# Designing a minibinder against a putative pre-16S rRNA nuclease

How can a helical binder cover an exposed, oily loop that has charged groups beside it? This site on the putative pre-16S rRNA nuclease places leucine, proline and alanine among aspartates and arginines. Burying hydrocarbon is generally favorable, while stripping water from a charge is costly unless a partner takes its place.

Target sequence: MTPDFHPVLAIDHGLARIGLAATDPLGLAAHPVETINVNRTDPLARIADVVRERQVKLILLGLPLRLDGSEGEAAERVRAFGSRLAEQVPGVPLQYADERHSTASASEKLREAGRSARKQKGIIDQAAALEILNDWLKEHE

Starting binder: SLSEEELAAYFTPEIRALAEEAAEAFKNGDFERFYRLMDILRRILGGNEEKRRLMKEYLRILVLR

All structures and binding outcomes here come from computation, and none has been measured. Each step makes a mutation in the binder and is compared with the best design so far.

## Around the target's loop, Asp24 to Leu28

Step 1. What does Arg52Tyr do on the binder's fourth helix?

Result: The variant is predicted to bind much more weakly. Arg52 forms a salt bridge with target Asp4 and rests against target Leu26. Tyrosine cannot supply that positive charge, which may explain the loss, although the variant has no reliable modelled placement to inspect.

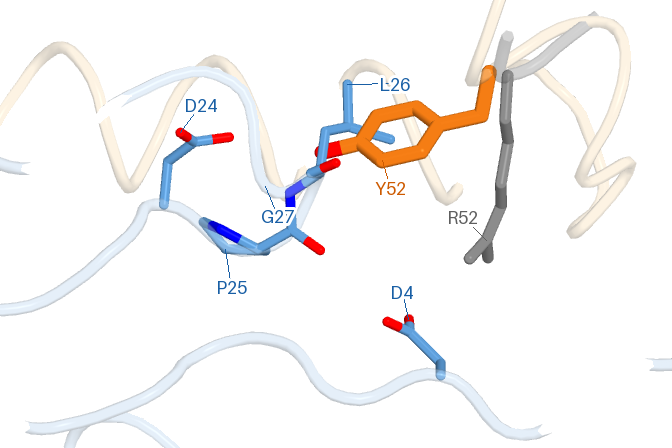
Arg52Tyr is overlaid on the earlier pose near target Asp4 and Leu26, with the old side chain gray, the new one orange and target residues blue. The close-ups each come from a single predicted structure, whose polar contacts are dashed; the text follows the consensus of the predictions, so the two can differ.

Step 2. How does Lys56Tyr fare, one turn along the same helix?

Result: Computed binding goes down sharply. Lys56 lies against target Leu26 and Leu28, presumably using the hydrocarbon part of its side chain. With tyrosine the binding geometry is uncertain. A rigid ring may fit poorly where a flexible chain can adapt.

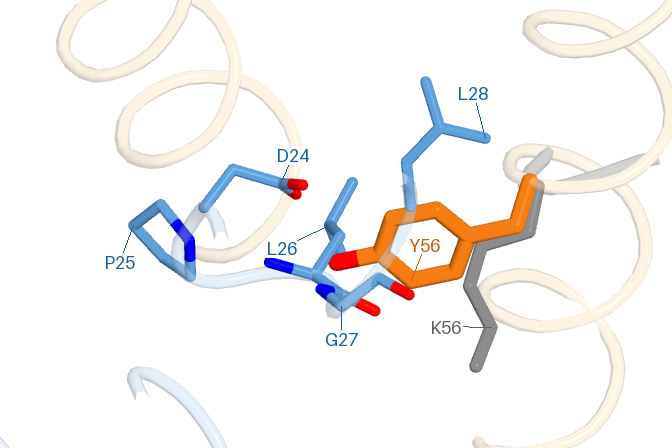
Lys56Tyr is overlaid on the earlier pose beside target Leu26 and Leu28.

Step 3. What happens with Met38Trp on the third helix?

Result: The calculation strongly disfavors it. Met38 meets target Asp24, Leu26 and Leu28, and no dependable complex emerges with tryptophan. Its bulky indole ring plausibly needs more room than the loop leaves.

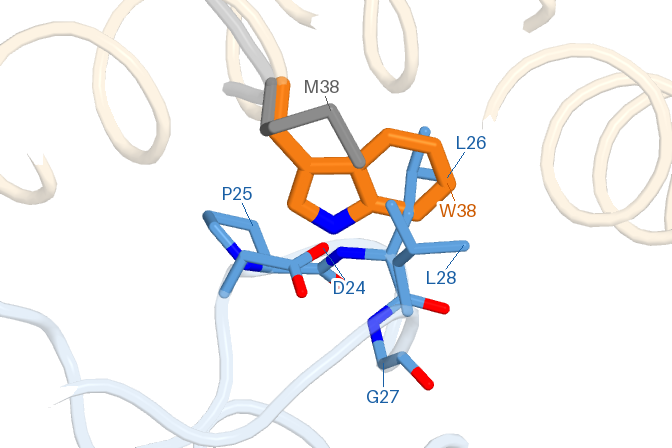
Met38Trp is overlaid on the earlier pose with target Asp24, Leu26 and Leu28.

## The third helix over target Pro25

Step 4. What is the effect of Arg42Leu?

Result: Predicted binding is weaker. Leucine touches target Pro25 and Leu26 just as arginine does, and binder Phe31 gains contact with target Arg118. These contacts do not explain the decline.

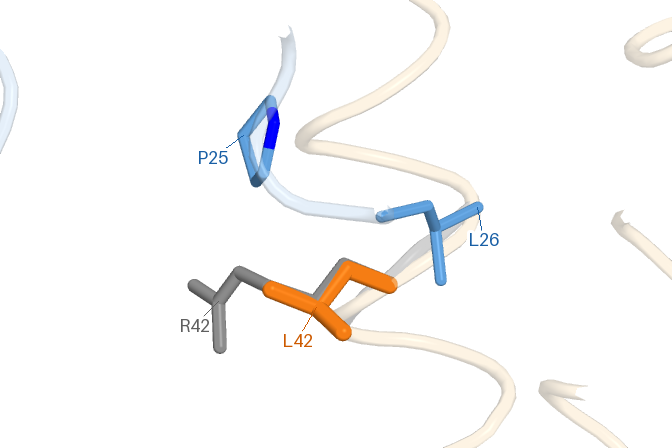
Arg42Leu appears beside target Pro25 and Leu26, with the earlier binder overlaid on the new pose.

Step 5. How does exchanging aromatic rings through Tyr35Trp turn out?

Result: The variant is predicted to bind more tightly, and Trp35 is carried forward. Tyr35 touches target Pro7, Asp24, Pro25 and Arg54, and hydrogen bonds to the Arg54 backbone. Tryptophan keeps only the packing against Pro25 and Arg54, while binder Phe31 picks up target Arg118. The broader ring may cover its partners well enough to outweigh the lost hydrogen bond.

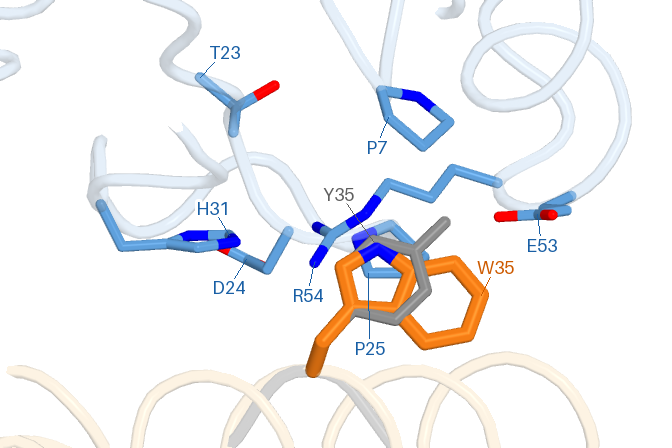
Tyr35Trp appears among target Pro7, Asp24, Pro25 and Arg54, with the earlier binder overlaid on the new pose.

Step 6. With Trp35 in place, what does Arg42Ile do?

Result: It is strongly disfavored by the calculation. Isoleucine still meets target Pro25 and Leu26, but other contacts shift. Binder Asp39 leaves Pro25, binder Met55 reaches Leu26, and binder Lys56 trades Leu26 for a hydrogen bond to the backbone of target Gly27. This may be a poorer way to sit on the loop.

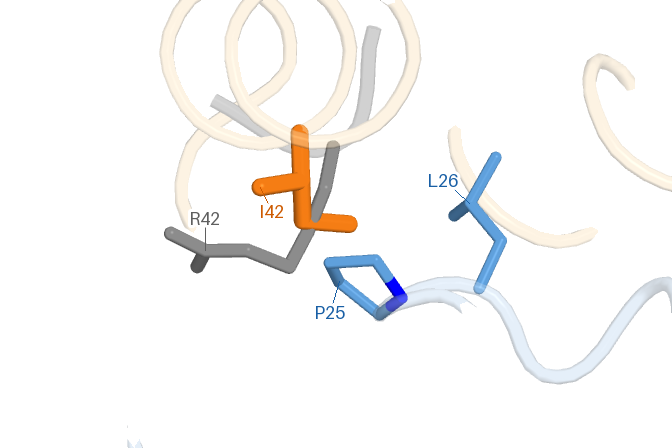
Arg42Ile is shown with target Pro25 and Leu26.

Step 7. What follows from Trp35Asn?

Result: Computed binding goes down. Tryptophan's contacts with target Pro25 and Arg54 disappear, and asparagine touches target His31 instead. A short polar amide probably cannot span the surface that the ring covers.

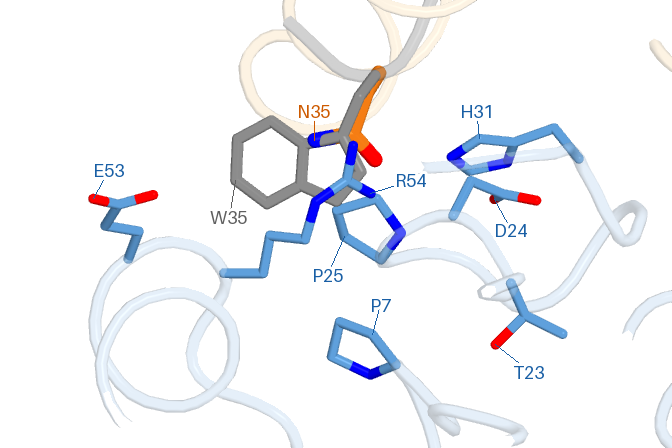
Trp35Asn is shown with target Pro25, His31 and Arg54.

## Along the fourth helix

Step 8. What does the charge reversal Glu49Arg do?

Result: The variant is predicted to bind more weakly. Glu49 has no persistent partner on the target, whereas arginine reaches target Thr2. Meanwhile binder Phe26, Phe31 and Val63 lose target Gly114, Arg118 and Leu110, respectively. The new contact seems to come at the expense of packing elsewhere.

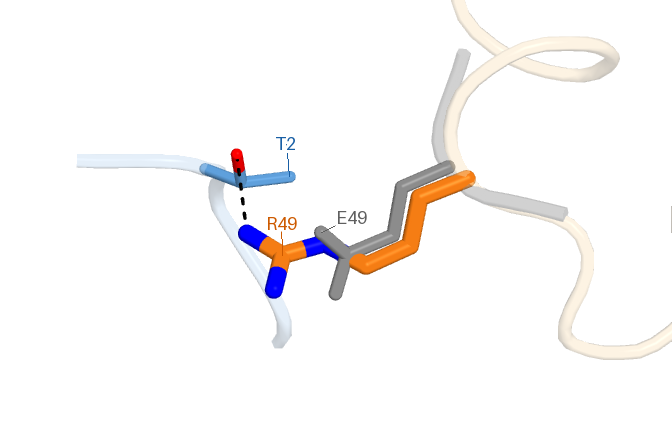
Glu49Arg is shown with target Thr2.

Step 9. How does the interface respond to Leu59Asp?

Result: Computed binding drops steeply. Leu59 makes a hydrophobic contact with target Leu28, and the aspartate variant cannot be placed with confidence. A carboxylate facing leucine would probably give up water without gaining a polar partner.

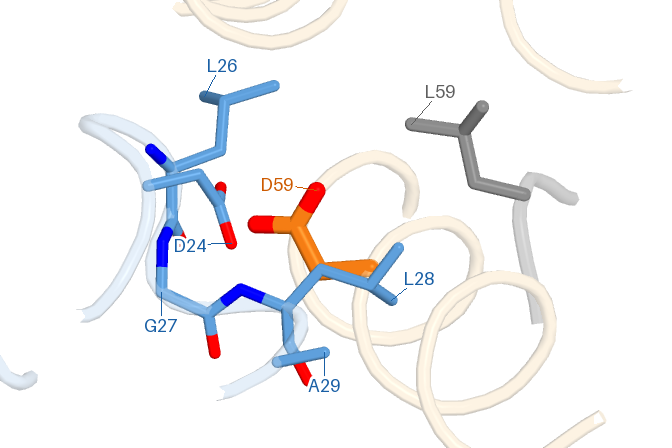
Leu59Asp is overlaid on the earlier pose near target Leu28 and Ala29.

## The aromatic rings around target His31

Step 10. What comes of Phe34Trp on the third helix?

Result: The calculation favors it, so the best design so far now carries Phe34Trp/Tyr35Trp. Old and new rings both touch target Asp24, Leu28 and His31. The unchanged partners leave the gain unexplained, though the larger ring may fill the space between them more completely.

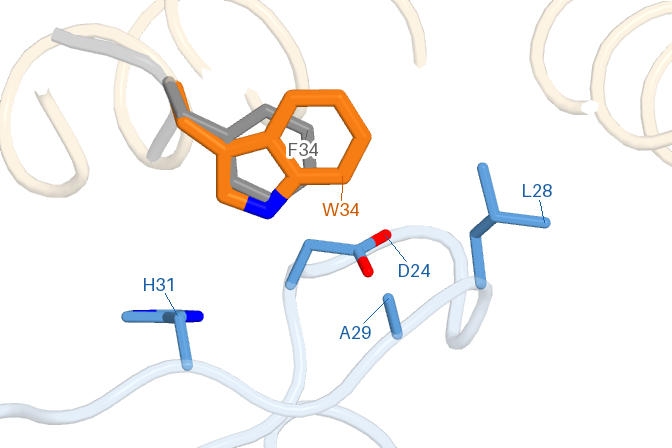
Phe34Trp is shown with target Asp24, Leu28 and His31.

Step 11. What does the reversion Trp35Tyr do next to Trp34?

Result: Predicted binding is much weaker. Tyrosine keeps target Pro25, His31 and Arg54, and regains Pro7, Asp24 and the hydrogen bond to the Arg54 backbone. Tryptophan is thus preferred with either ring at binder position 34, and a longer list of contacts need not mean a better fit.

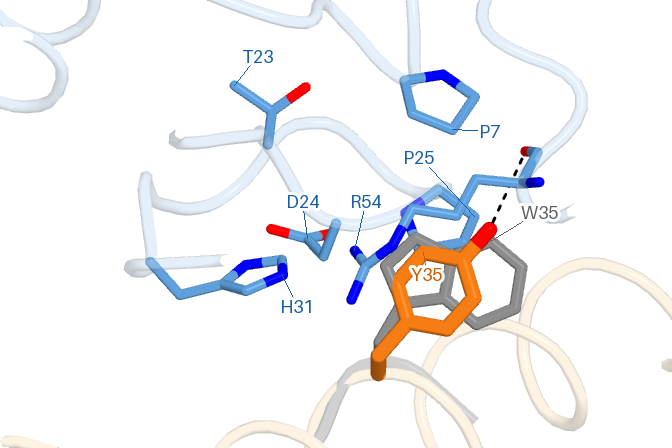
Trp35Tyr is shown with target Pro7, Asp24, Pro25, His31 and Arg54.

Step 12. What happens when Phe31Glu introduces a negative charge?

Result: The calculation heavily disfavors the mutation. Binder Phe31 nestles against target His31, Pro32, Arg118 and Ile123, while glutamate yields no trustworthy arrangement. Any attraction to Arg118 apparently cannot replace the ring's packing.

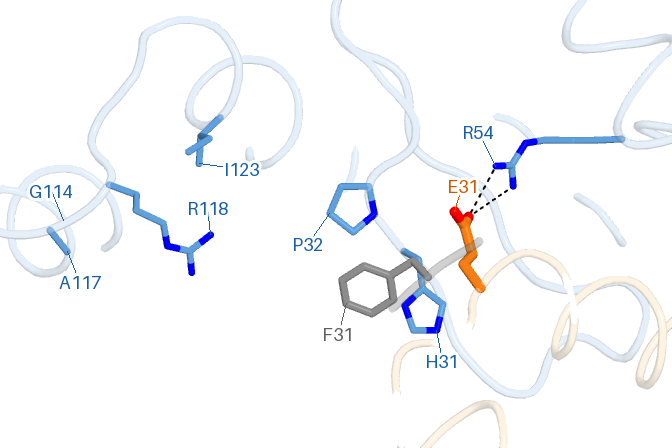
Phe31Glu is shown with target His31, Pro32, Arg118 and Ile123.

Step 13. What happens when Phe31Lys introduces a positive charge?

Result: Computed binding falls by a wide margin. Of the ring's partners, lysine only grazes target Pro32. Binder Trp34 loses target Leu28, and binder Arg42 comes close to the similarly charged target Lys57, although binder Glu49 gains a hydrogen bond to the backbone of target Thr2. With both charges disfavored, this position appears to need a broad nonpolar surface.

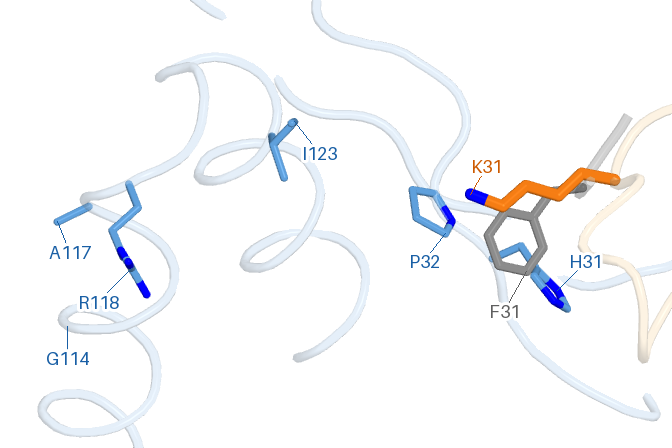
Phe31Lys is shown with target His31, Pro32, Arg118 and Ile123.

## Beside target Leu26

Step 14. How does Met38Ile compare?

Result: It is predicted to bind more weakly. Isoleucine retains target Asp24 and Leu26 but exchanges Leu28 for Pro25. Together with the tryptophan variant, this suggests that methionine's slender, flexible shape suits the loop better than branching or bulk.

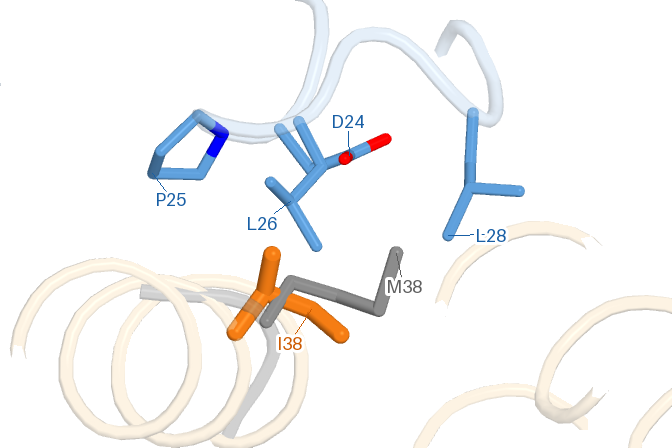
Met38Ile is shown with target Asp24, Pro25, Leu26 and Leu28.

Step 15. What does Arg42Val do?

Result: Computed binding stays about level, and Arg42 is retained. Valine keeps target Pro25 and Leu26. Binder Met55 gains Leu26, binder Leu64 gains target Leu110, and binder Lys56 hydrogen bonds to the backbone of target Gly27. In exchange, binder Met38 and Leu59 lose target Leu28, and binder Asp39 loses Pro25. These shifts may cancel. Arginine's charge seems dispensable in this design, but the contacts do not show why valine is tolerated when leucine and isoleucine, tried in earlier designs, are not.

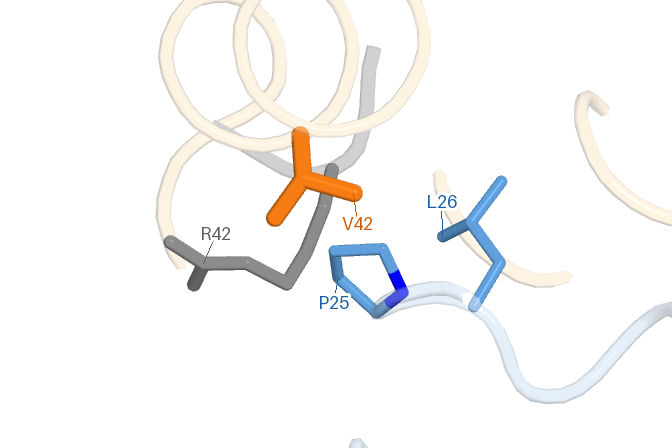
Arg42Val is shown with target Pro25 and Leu26.

## The flanks of the interface

Step 16. What is the effect of Phe26Val on the second helix?

Result: The variant is predicted to bind far more weakly. Binder Phe26 bridges the target's loop at Ala29 and its helix at Ala113 and Gly114. Valine makes no lasting contact, and binder Trp35 also loses target His31. Such small target residues probably leave a space that takes a large side chain to fill.

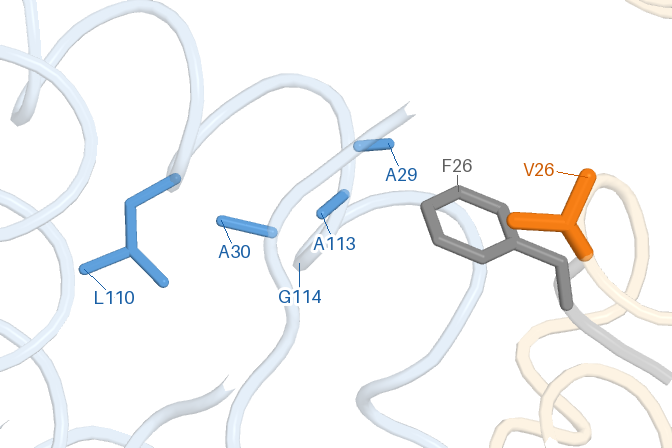
Phe26Val is shown with target Ala29, Ala113 and Gly114.

Step 17. How does Arg43Leu on the third helix fare?

Result: It is strongly disfavored by the calculation. Neither side chain consistently touches the target, so direct contacts offer no explanation. An effect on the binder's own fold or surface charge is possible.

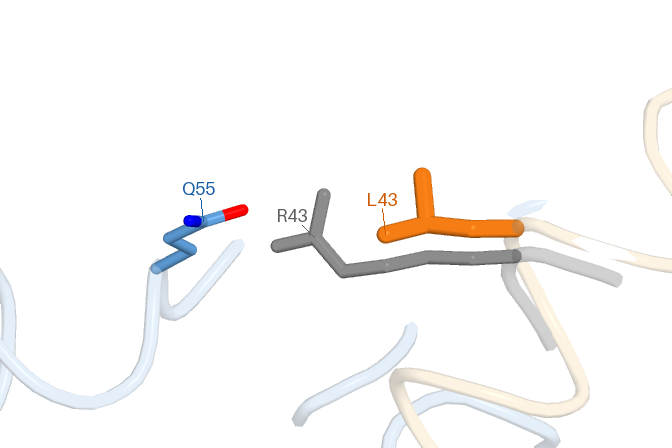
Arg43Leu is shown with target Gln55.

## What this target wants from a binder

The best design overall carries Phe34Trp/Tyr35Trp. It has a confidently modelled interface and is predicted to bind much more tightly than the starting binder.

Final binder: SLSEEELAAYFTPEIRALAEEAAEAFKNGDFERWWRLMDILRRILGGNEEKRRLMKEYLRILVLR

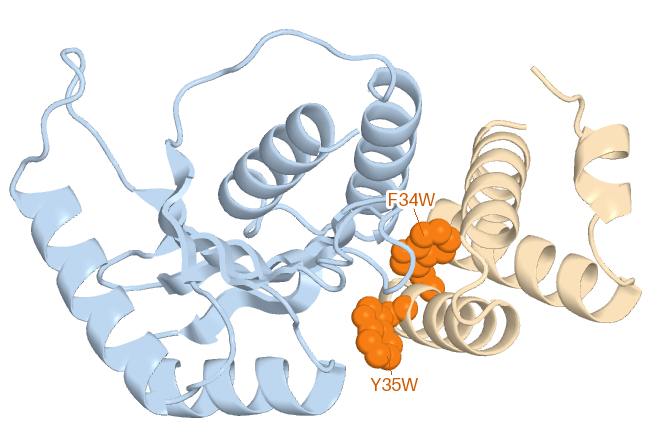
The whole final complex shows the target in pale blue and the binder in pale orange, with the Phe34Trp/Tyr35Trp side chains as orange spheres.

The predictions favor a broad aromatic face on the binder. Tryptophan suits position 34, against target Asp24, Leu28 and His31, and position 35, against target Pro25, His31 and Arg54. Binder Phe31 spans target His31, Pro32, Arg118 and Ile123, while binder Phe26 covers target Ala29, Ala113 and Gly114.

Around target Leu26 and Leu28, the calculations prefer the binder's flexible Met38, Arg52 and Lys56, along with nonpolar Leu59. Arg52 touches Leu26 in the final model without its initial salt bridge, so the importance of its charge is uncertain. Binder position 42 accepts arginine or valine.

The predictions argue against bulky rings at binder positions 38, 52 and 56, isoleucine at 38, and leucine or isoleucine at 42. They also disfavor shrinking 26 or 35, either charge at 31, and aspartate at 59. Even binder Arg43 and Glu49, which lack steady target partners, are preferred over the replacements tried.